# Fitting a helical minibinder to an RDD domain-containing protein

A tyrosine stands at one end of a largely hydrophobic helical surface on the target, an RDD domain-containing protein from Gammaproteobacteria. It offers a binder both an aromatic ring to lean on and polar groups for hydrogen bonding.

Target sequence: MNDAAAPVARPANLAWRVLALVYDAMPNIALWFAVSGLALLLRPSHEAFAPWSAGQLVLWLACAGVSGLYAVWSWRRAGQTLGMRPWRLKVTTPDGRLATAKQLWLRYAVSIVSLGAGGLGFLWSLLDRDRRTWHDLASGTVLVRLQR

The starting design is a minibinder of 71 residues that lays two helices along this surface.

Starting sequence: SEEERMARHAIKMKKAVSIFMETYLLYQEIVELRKAGGKKDDEEAVETFLEMLGTLGKFVDAWFDAVNEEE

Predicted complex (target, then binder):
Amino acid sequence: MNDAAAPVARPANLAWRVLALVYDAMPNIALWFAVSGLALLLRPSHEAFAPWSAGQLVLWLACAGVSGLYAVWSWRRAGQTLGMRPWRLKVTTPDGRLATAKQLWLRYAVSIVSLGAGGLGFLWSLLDRDRRTWHDLASGTVLVRLQR
Amino acid sequence: SEEERMARHAIKMKKAVSIFMETYLLYQEIVELRKAGGKKDDEEAVETFLEMLGTLGKFVDAWFDAVNEEE
Repeated sequence: MNDAAAPVARPANLAWRVLALVYDAMPNIALWFAVSGLALLLRPSHEAFAPWSAGQLVLWLACAGVSGLYAVWSWRRAGQTLGMRPWRLKVTTPDGRLATAKQLWLRYAVSIVSLGAGGLGFLWSLLDRDRRTWHDLASGTVLVRLQR
Repeated sequence: SEEERMARHAIKMKKAVSIFMETYLLYQEIVELRKAGGKKDDEEAVETFLEMLGTLGKFVDAWFDAVNEEE
């Protein structure tokens, strides 16, 4: 049918990936406000979490988990997060199908490494023939840009 | 036109960013109330958190509207 995955699609270049990342930052930070605010209310102490404390680490993991749930749920449903929709970007398997949850969690996990390494995993797409990042390669998924 | 479409998108984004900033200010108020440490301040922090969740909902609606304008 005409709504099948990306019948006319090209590998997304780095600029579109960055735009999607910027647009996704706002919803994710908003989710982090909810998580962090709840943590502040639930703490038995009024002191801020010490750096590298168990409480701080739990908070970081909760925020990462919520962001991961958002990303994986969005990708499982339509191949797109909110930040990807205005740029017509979609995450699929190379066959054009929606990826499995295992692939998408792996993609998310490796994307954290890609950003944490100073963005090197994202910059890898400039060297790759098919414009794949580290998280694309590790998860067996692709980021494509749909034509209108 | 493409120019008009981008202008509407920008207006919707400005609205969403404004609501995001309101959410941030409420979050900072929660931080300050918890630092104050009084029982009354903790009660106000809970009320402020609930207000922040409401504002967060408005942000999500505004962001969704902005990114789905062309749908």

The tyrosine is target Tyr23, and binder His9, Met13 and Trp63 gather around it. From there the site runs past target Met26, Pro27, Ala30 and Phe33 to Leu40 and Leu41, ending in a loop that carries Arg43 and His46. Back near the tyrosine, target Leu82, Arg85, Pro86 and Trp87 form an adjoining patch.

All structures and changes in binding described here are computed predictions, untested by experiment. Each mutant carries one substitution and is compared with the parent, meaning the best design up to that point.

## The central helix and its flanks

Y27H alters the binder's first helix, where Tyr27 lies across target Phe33, Ser36, Gly37 and Leu40. The result is a predicted gain, and the mutant becomes the parent. Histidine gives up the contacts with target Gly37 and Leu40, but stays against Phe33 and forms a hydrogen bond to Ser36. Its shorter ring probably puts a nitrogen within reach of the serine, satisfying a polar group in otherwise greasy surroundings.

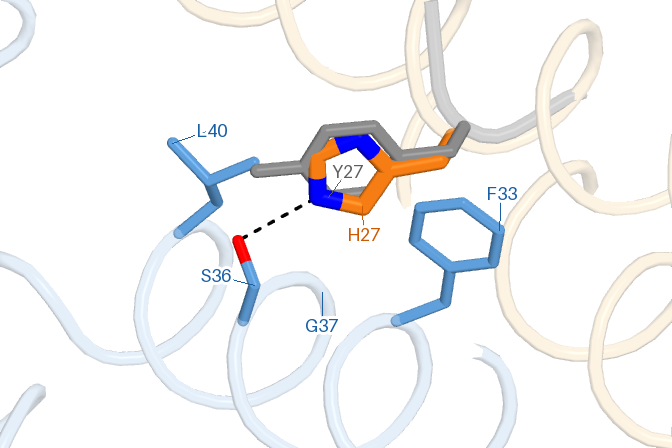
Y27H, with the old side chain in gray, the new one in orange, and target Phe33, Ser36, Gly37 and Leu40 in blue. The close-ups each come from a single predicted structure, whose polar contacts are dashed; the text counts only contacts that most of the models share.

Farther along that helix, R34E reverses a charge. Binder Arg34 rests on target Leu40 and hydrogen-bonds to His46 and to the backbone of Leu40 and Arg43, although this brings it near the positive charge of Arg43. The mutant ranks worse, so arginine stays. Glutamate still touches target Leu40 and makes a salt bridge with Arg43, but the arginine's hydrogen bonds disappear, and binder Asp42 loses its hold on target His46. A carboxylate cannot donate hydrogen bonds to backbone carbonyls, and the ion pair apparently does not repay that loss.

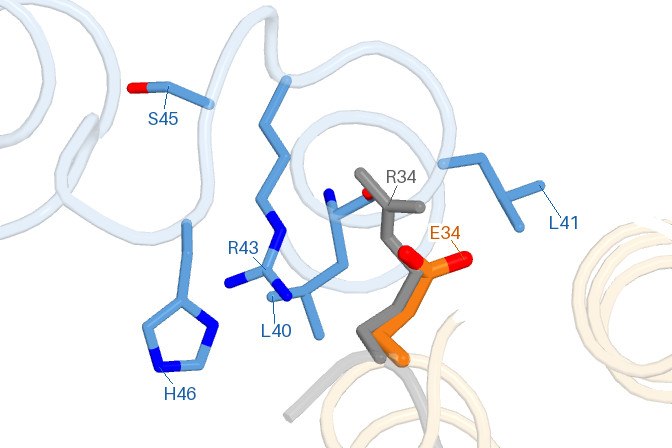
R34E beside target Leu40, Leu41, Arg43, Ser45 and His46.

On the binder's second helix, V60F replaces a valine that has no lasting contact with the target. This substitution is expected to enhance affinity and is carried forward. The phenyl ring reaches target Pro27, Leu31 and Leu82, linking the central helix to the adjoining patch. It likely buries hydrophobic surface that valine is too short to cover.

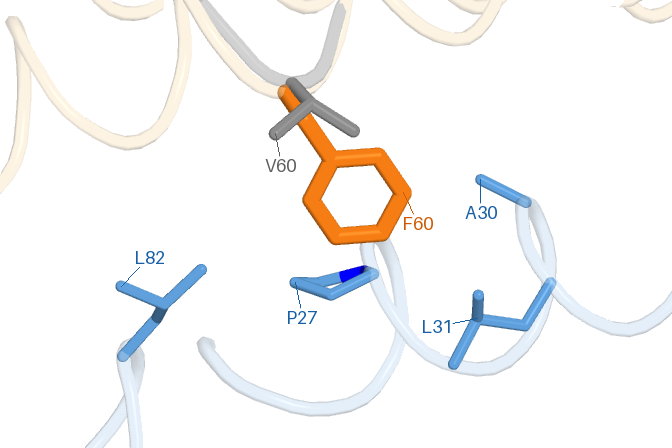
V60F with target Pro27, Ala30, Leu31 and Leu82.

E71A trims the binder's C-terminal residue, a glutamate that does not steadily engage the target in this parent. Predicted binding is essentially unchanged, and the glutamate is retained. Alanine only grazes target Arg85, so there seems to be little interaction either lost or won.

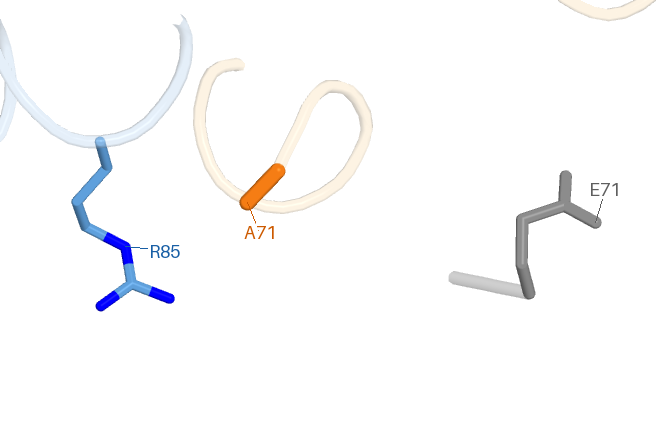
E71A near target Arg85, with the old binder superimposed on the new pose.

W63Y exchanges one aromatic residue for another in the second helix, where binder Trp63 sits among target Tyr23, Met26, Pro27 and Leu82. The mutant ranks better and takes over as parent. Tyrosine keeps all these neighbors and adds a hydrogen bond to the backbone of target Tyr23. The likely advantage is a well-placed hydroxyl on a ring that is still large enough to maintain the packing.

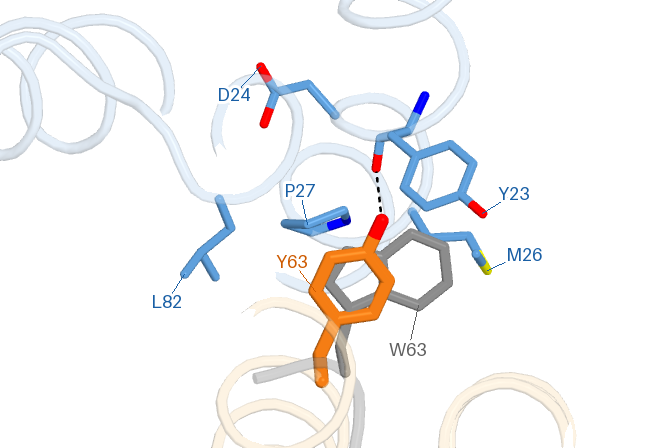
W63Y among target Tyr23, Asp24, Met26, Pro27 and Leu82.

## The two ends of the interface

G37I falls in the loop between the binder's helices, where binder Gly37 just brushes target His46. A large predicted loss follows, and the substitution is dropped. The mutant cannot be placed on the target with confidence, so there are no reliable new contacts to interpret. One possibility is that the turn needs backbone angles that glycine adopts easily and a beta-branched isoleucine does not.

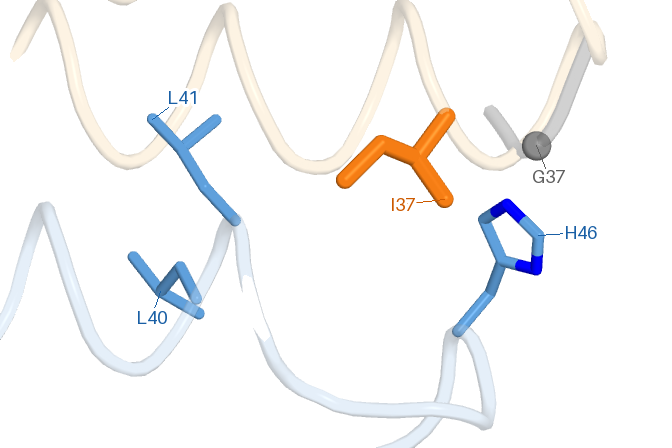
G37I overlaid on the parent's pose, near target Leu40, Leu41 and His46.

At the end of the second helix, E70L replaces binder Glu70, which has no consistent partner on the target. Here the calculation gives a gain, and leucine joins the parent. It settles against target Pro86 and Trp87. Nearby, binder Val67 now touches target Tyr23, while binder Asn68 stops packing against target Arg85. A nonpolar side chain presumably suits the proline and indole rings better than a carboxylate does, extending the hydrophobic interface at its edge.

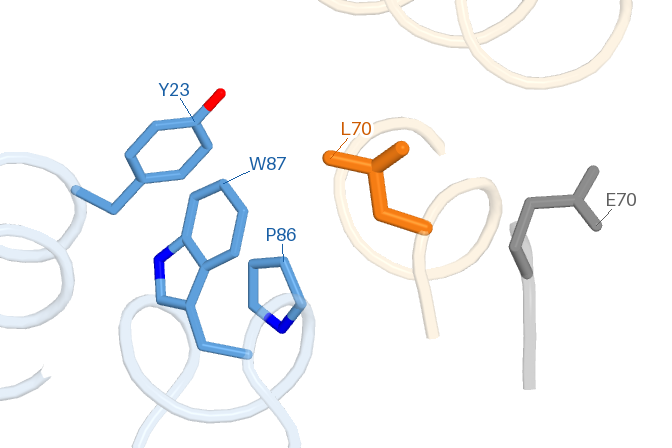
E70L with target Tyr23, Pro86 and Trp87, the old binder superimposed on the new pose.

## Along target Ala30, Phe33 and Leu38

T23I changes a first-helix position where binder Thr23 leans on target Phe33. The mutant ranks level with the parent and is not kept. Isoleucine meets the same ring, while binder His27 picks up target Leu40 and binder Phe60 picks up target Tyr70. Threonine and isoleucine are both beta-branched and may present a similar surface here. The added contacts bring no evident benefit.

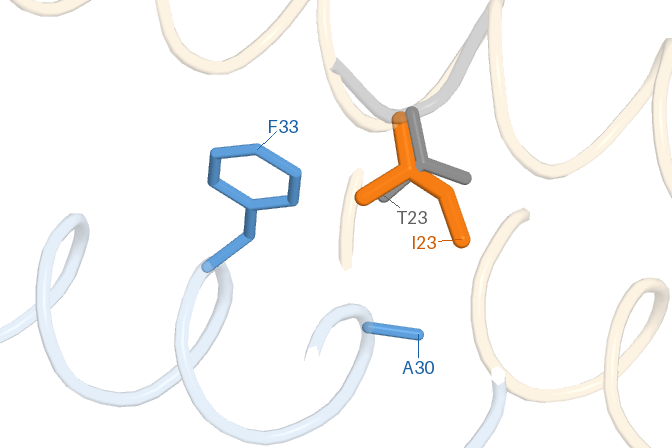
T23I next to target Ala30 and Phe33.

L56V shortens binder Leu56, a second-helix residue that rests against target Ala30. Affinity is expected to stay about the same, and the parent keeps leucine. Valine scarcely reaches the alanine, which suggests that this contact contributes little.

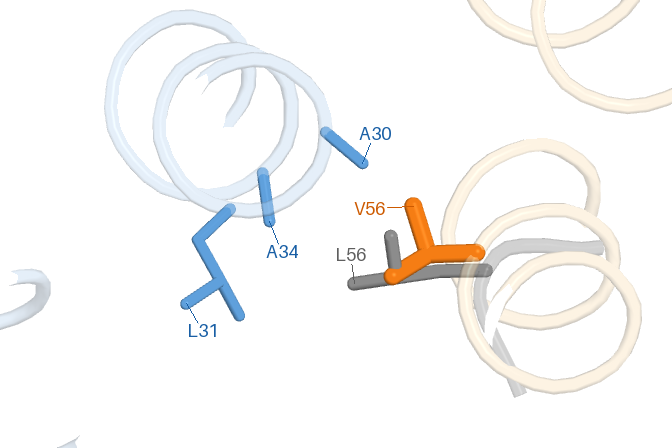
L56V facing target Ala30, Leu31 and Ala34.

One helical turn away, M52L replaces binder Met52, which touches target Phe33. There is no clear predicted change, so methionine remains. Leucine contacts target Ala34 instead, and binder Phe49 also comes to touch that alanine. One hydrophobic arrangement appears to have been traded for another of similar worth.

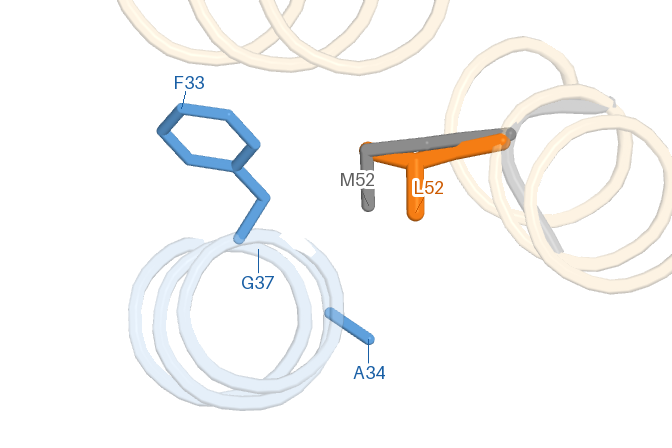
M52L alongside target Phe33, Ala34 and Gly37.

F20Y adds a hydroxyl to binder Phe20, whose ring projects from the first helix onto target Met26, Ile29, Ala30 and Phe33. Mutant and parent rank about equally, and the parent stands. Tyrosine covers the same residues, and binder Phe49 again gains target Ala34. Unlike the hydroxyl of binder Tyr63, this one finds no hydrogen bond on the target, which may be why it adds nothing.

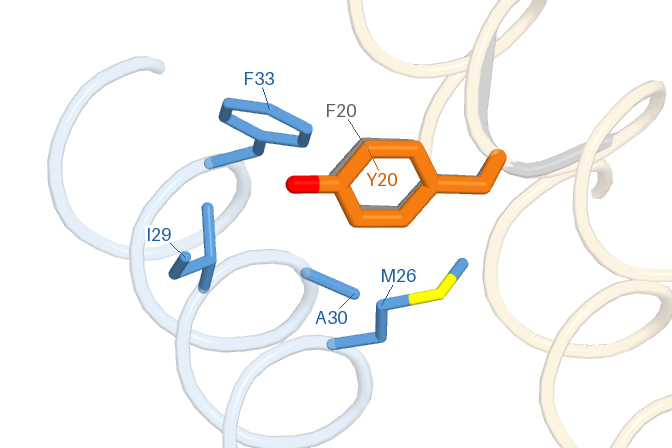
F20Y against target Met26, Ile29, Ala30 and Phe33.

L56E puts a charge where binder Leu56 meets target Ala30. The predicted effect is neutral, and the substitution is set aside. Glutamate still lies against the alanine. Binder Phe60 exchanges target Leu82 for Ala30, binder Arg34 moves away from the charge of target Arg43, and binder Asp42 loses its hydrogen bond to target His46. Plausibly the glutamate's methylene groups supply the contact while its carboxylate stays in solvent.

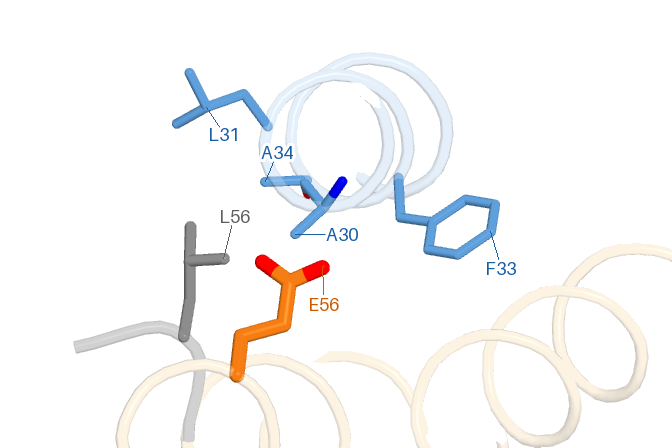
L56E with target Ala30, Leu31, Phe33 and Ala34.

With L56T, the same leucine beside target Ala30 gives way to a small polar residue. Once more the ranking hardly moves, and leucine stays. Threonine makes only glancing contact with the alanine, and binder Phe60 gains target Tyr70. Since valine, glutamate and threonine all serve about as well as leucine, binder position 56 seems to demand little of its side chain.

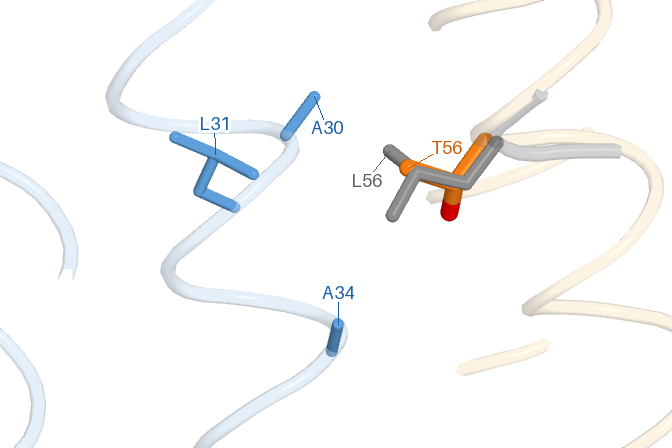
L56T opposite target Ala30, Leu31 and Ala34.

T23W introduces an indole in place of binder Thr23, the neighbor of target Phe33. It is expected to reduce affinity sharply and is discarded. Tryptophan touches target Ala30 and Ala34 as well as Phe33, so the contacts alone do not explain the loss. Given that isoleucine is tolerated, bulk is a likelier cause than hydrophobicity: the large ring may strain the close fit between the helices.

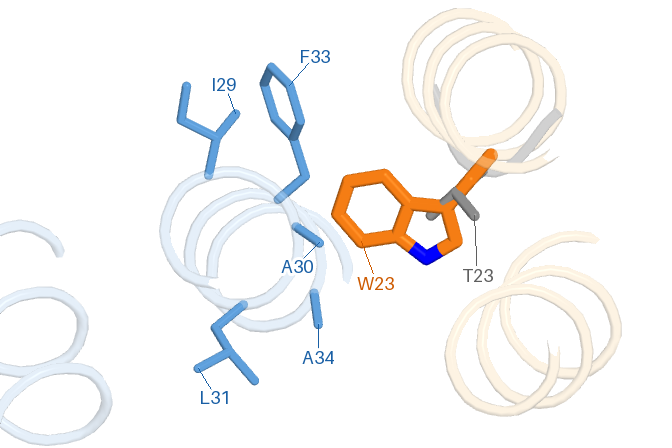
T23W with target Ile29, Ala30, Leu31, Phe33 and Ala34.

F49L removes a ring from the second helix, where binder Phe49 covers target Gly37, Leu38 and Leu41. Modelled affinity holds steady, and phenylalanine is retained. Leucine reaches the same residues, and binder Arg34 adds a contact with target Leu41. This patch appears to accept aliphatic and aromatic side chains alike.

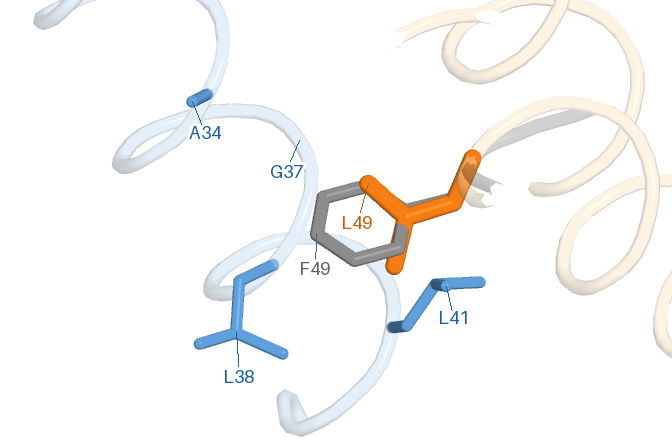
F49L over target Ala34, Gly37, Leu38 and Leu41.

## Around target Tyr23 and the nearby loops

Y63W restores the original tryptophan in place of binder Tyr63, which contacts target Tyr23, Met26, Pro27 and Leu82 and hydrogen-bonds to the Tyr23 backbone. The reversal is a predicted loss, so tyrosine stays. Tryptophan has the same neighbors but lacks the hydrogen bond. In addition, binder Phe60 parts from target Leu82, and binder Val67 from target Tyr23. Tyrosine is thus preferred in two different backgrounds, probably for its hydroxyl and perhaps also for the room it leaves adjacent side chains.

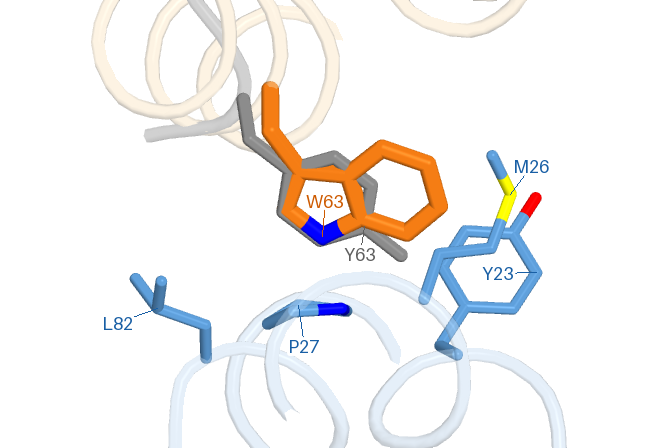
Y63W amid target Tyr23, Met26, Pro27 and Leu82.

E71A is now made in the current parent, where binder Glu71 lightly brushes target Arg85 and Pro86. This time the mutant ranks better and becomes the parent. Alanine nestles against target Arg85, and at the far end binder Arg34 no longer sits close to the charge of target Arg43. The parent has acquired W63Y and E70L since this substitution was neutral. Binder Leu70 may hold the terminus where alanine can pack, although these mutants do not separate its influence from that of Tyr63.

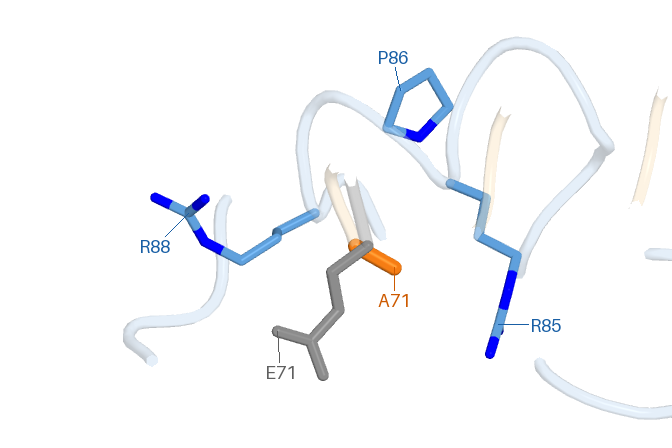
E71A beside target Arg85, Pro86 and Arg88.

H9I replaces binder His9, a first-helix residue that both lies against target Tyr23 and hydrogen-bonds to it. The substitution is expected to reduce affinity, and histidine is kept. Isoleucine finds no stable contact. Binder Met13 also loses target Tyr23, binder Tyr63 loses target Met26, and binder Arg5 draws away from target Arg148. The histidine's hydrogen bond and flat ring seem to help seat this whole end of the binder.

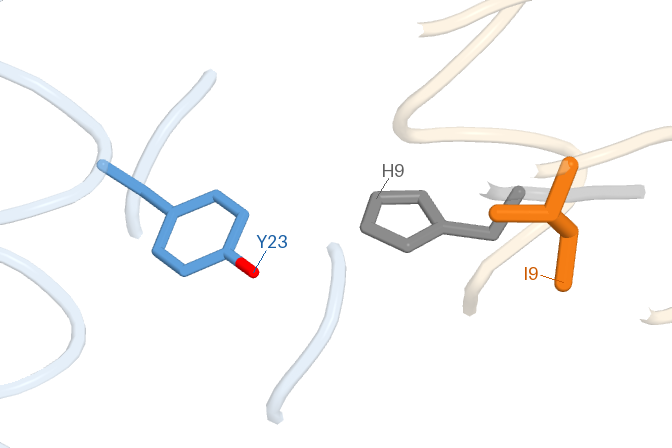
H9I next to target Tyr23.

Near the start of the first helix, R5K changes binder Arg5, which lies close to the similarly charged target Arg148. No appreciable difference is predicted, and arginine remains. Lysine leaves a positive charge in the same neighborhood, so any repulsion presumably persists.

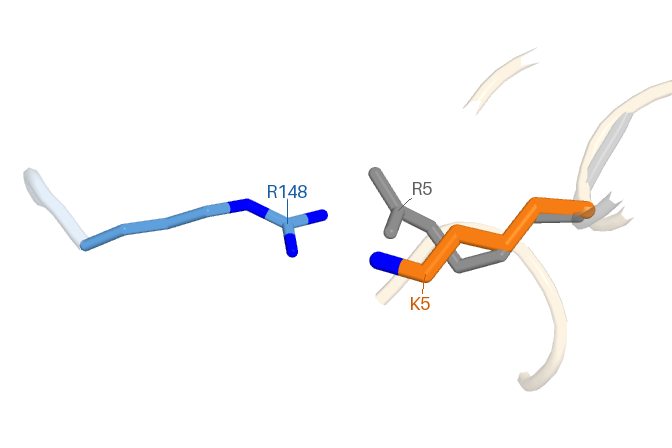
R5K near target Arg148.

## The interface as a whole

The best design combines Y27H, V60F, W63Y, E70L and E71A. It ranks far better than the starting design, and its interface is predicted with confidence.

Final sequence: SEEERMARHAIKMKKAVSIFMETYLLHQEIVELRKAGGKKDDEEAVETFLEMLGTLGKFFDAYFDAVNELA

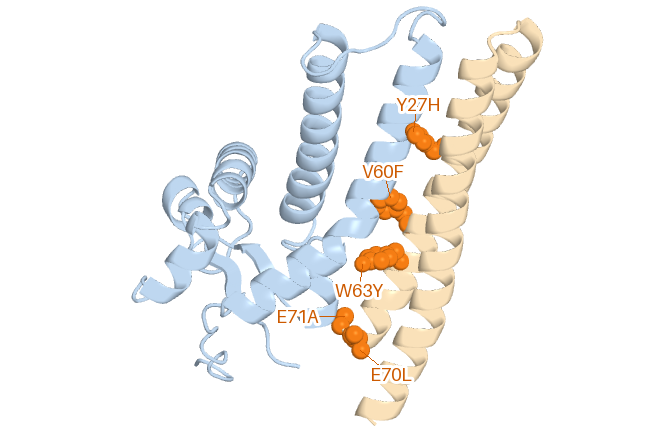
The final complex, with the target in pale blue, the binder in pale orange, and side chains that differ from the start as orange spheres.

The predictions favor a continuous hydrophobic face along the target's central helix, extended onto the adjoining patch. Binder Phe20 and Phe49 cover the helix, with tyrosine and leucine as their respective alternatives. Binder position 60 benefits from a phenyl ring that reaches target Pro27, Leu31 and Leu82. Leucine suits binder position 70, opposite target Pro86 and Trp87, and alanine is favored at binder position 71 once Tyr63 and Leu70 are present.

Along that face, the preferred polar residues are those that pack and hydrogen-bond together. Binder His9 and Tyr63 engage target Tyr23, binder His27 pairs with target Ser36, and binder Arg34 donates to the backbone of target Leu40 and Arg43. By comparison, binder position 56 accepts varied chemistry, and conservative changes at binder positions 5 and 52 make little predicted difference.

The computed results argue against trading the hydrogen bonds of binder His9 for an aliphatic side chain, or those of binder Arg34 for a salt bridge. They weigh most heavily against tryptophan at binder position 23 and isoleucine at binder position 37, favoring a compact side chain beside target Phe33 and a glycine in the turn between the binder's helices.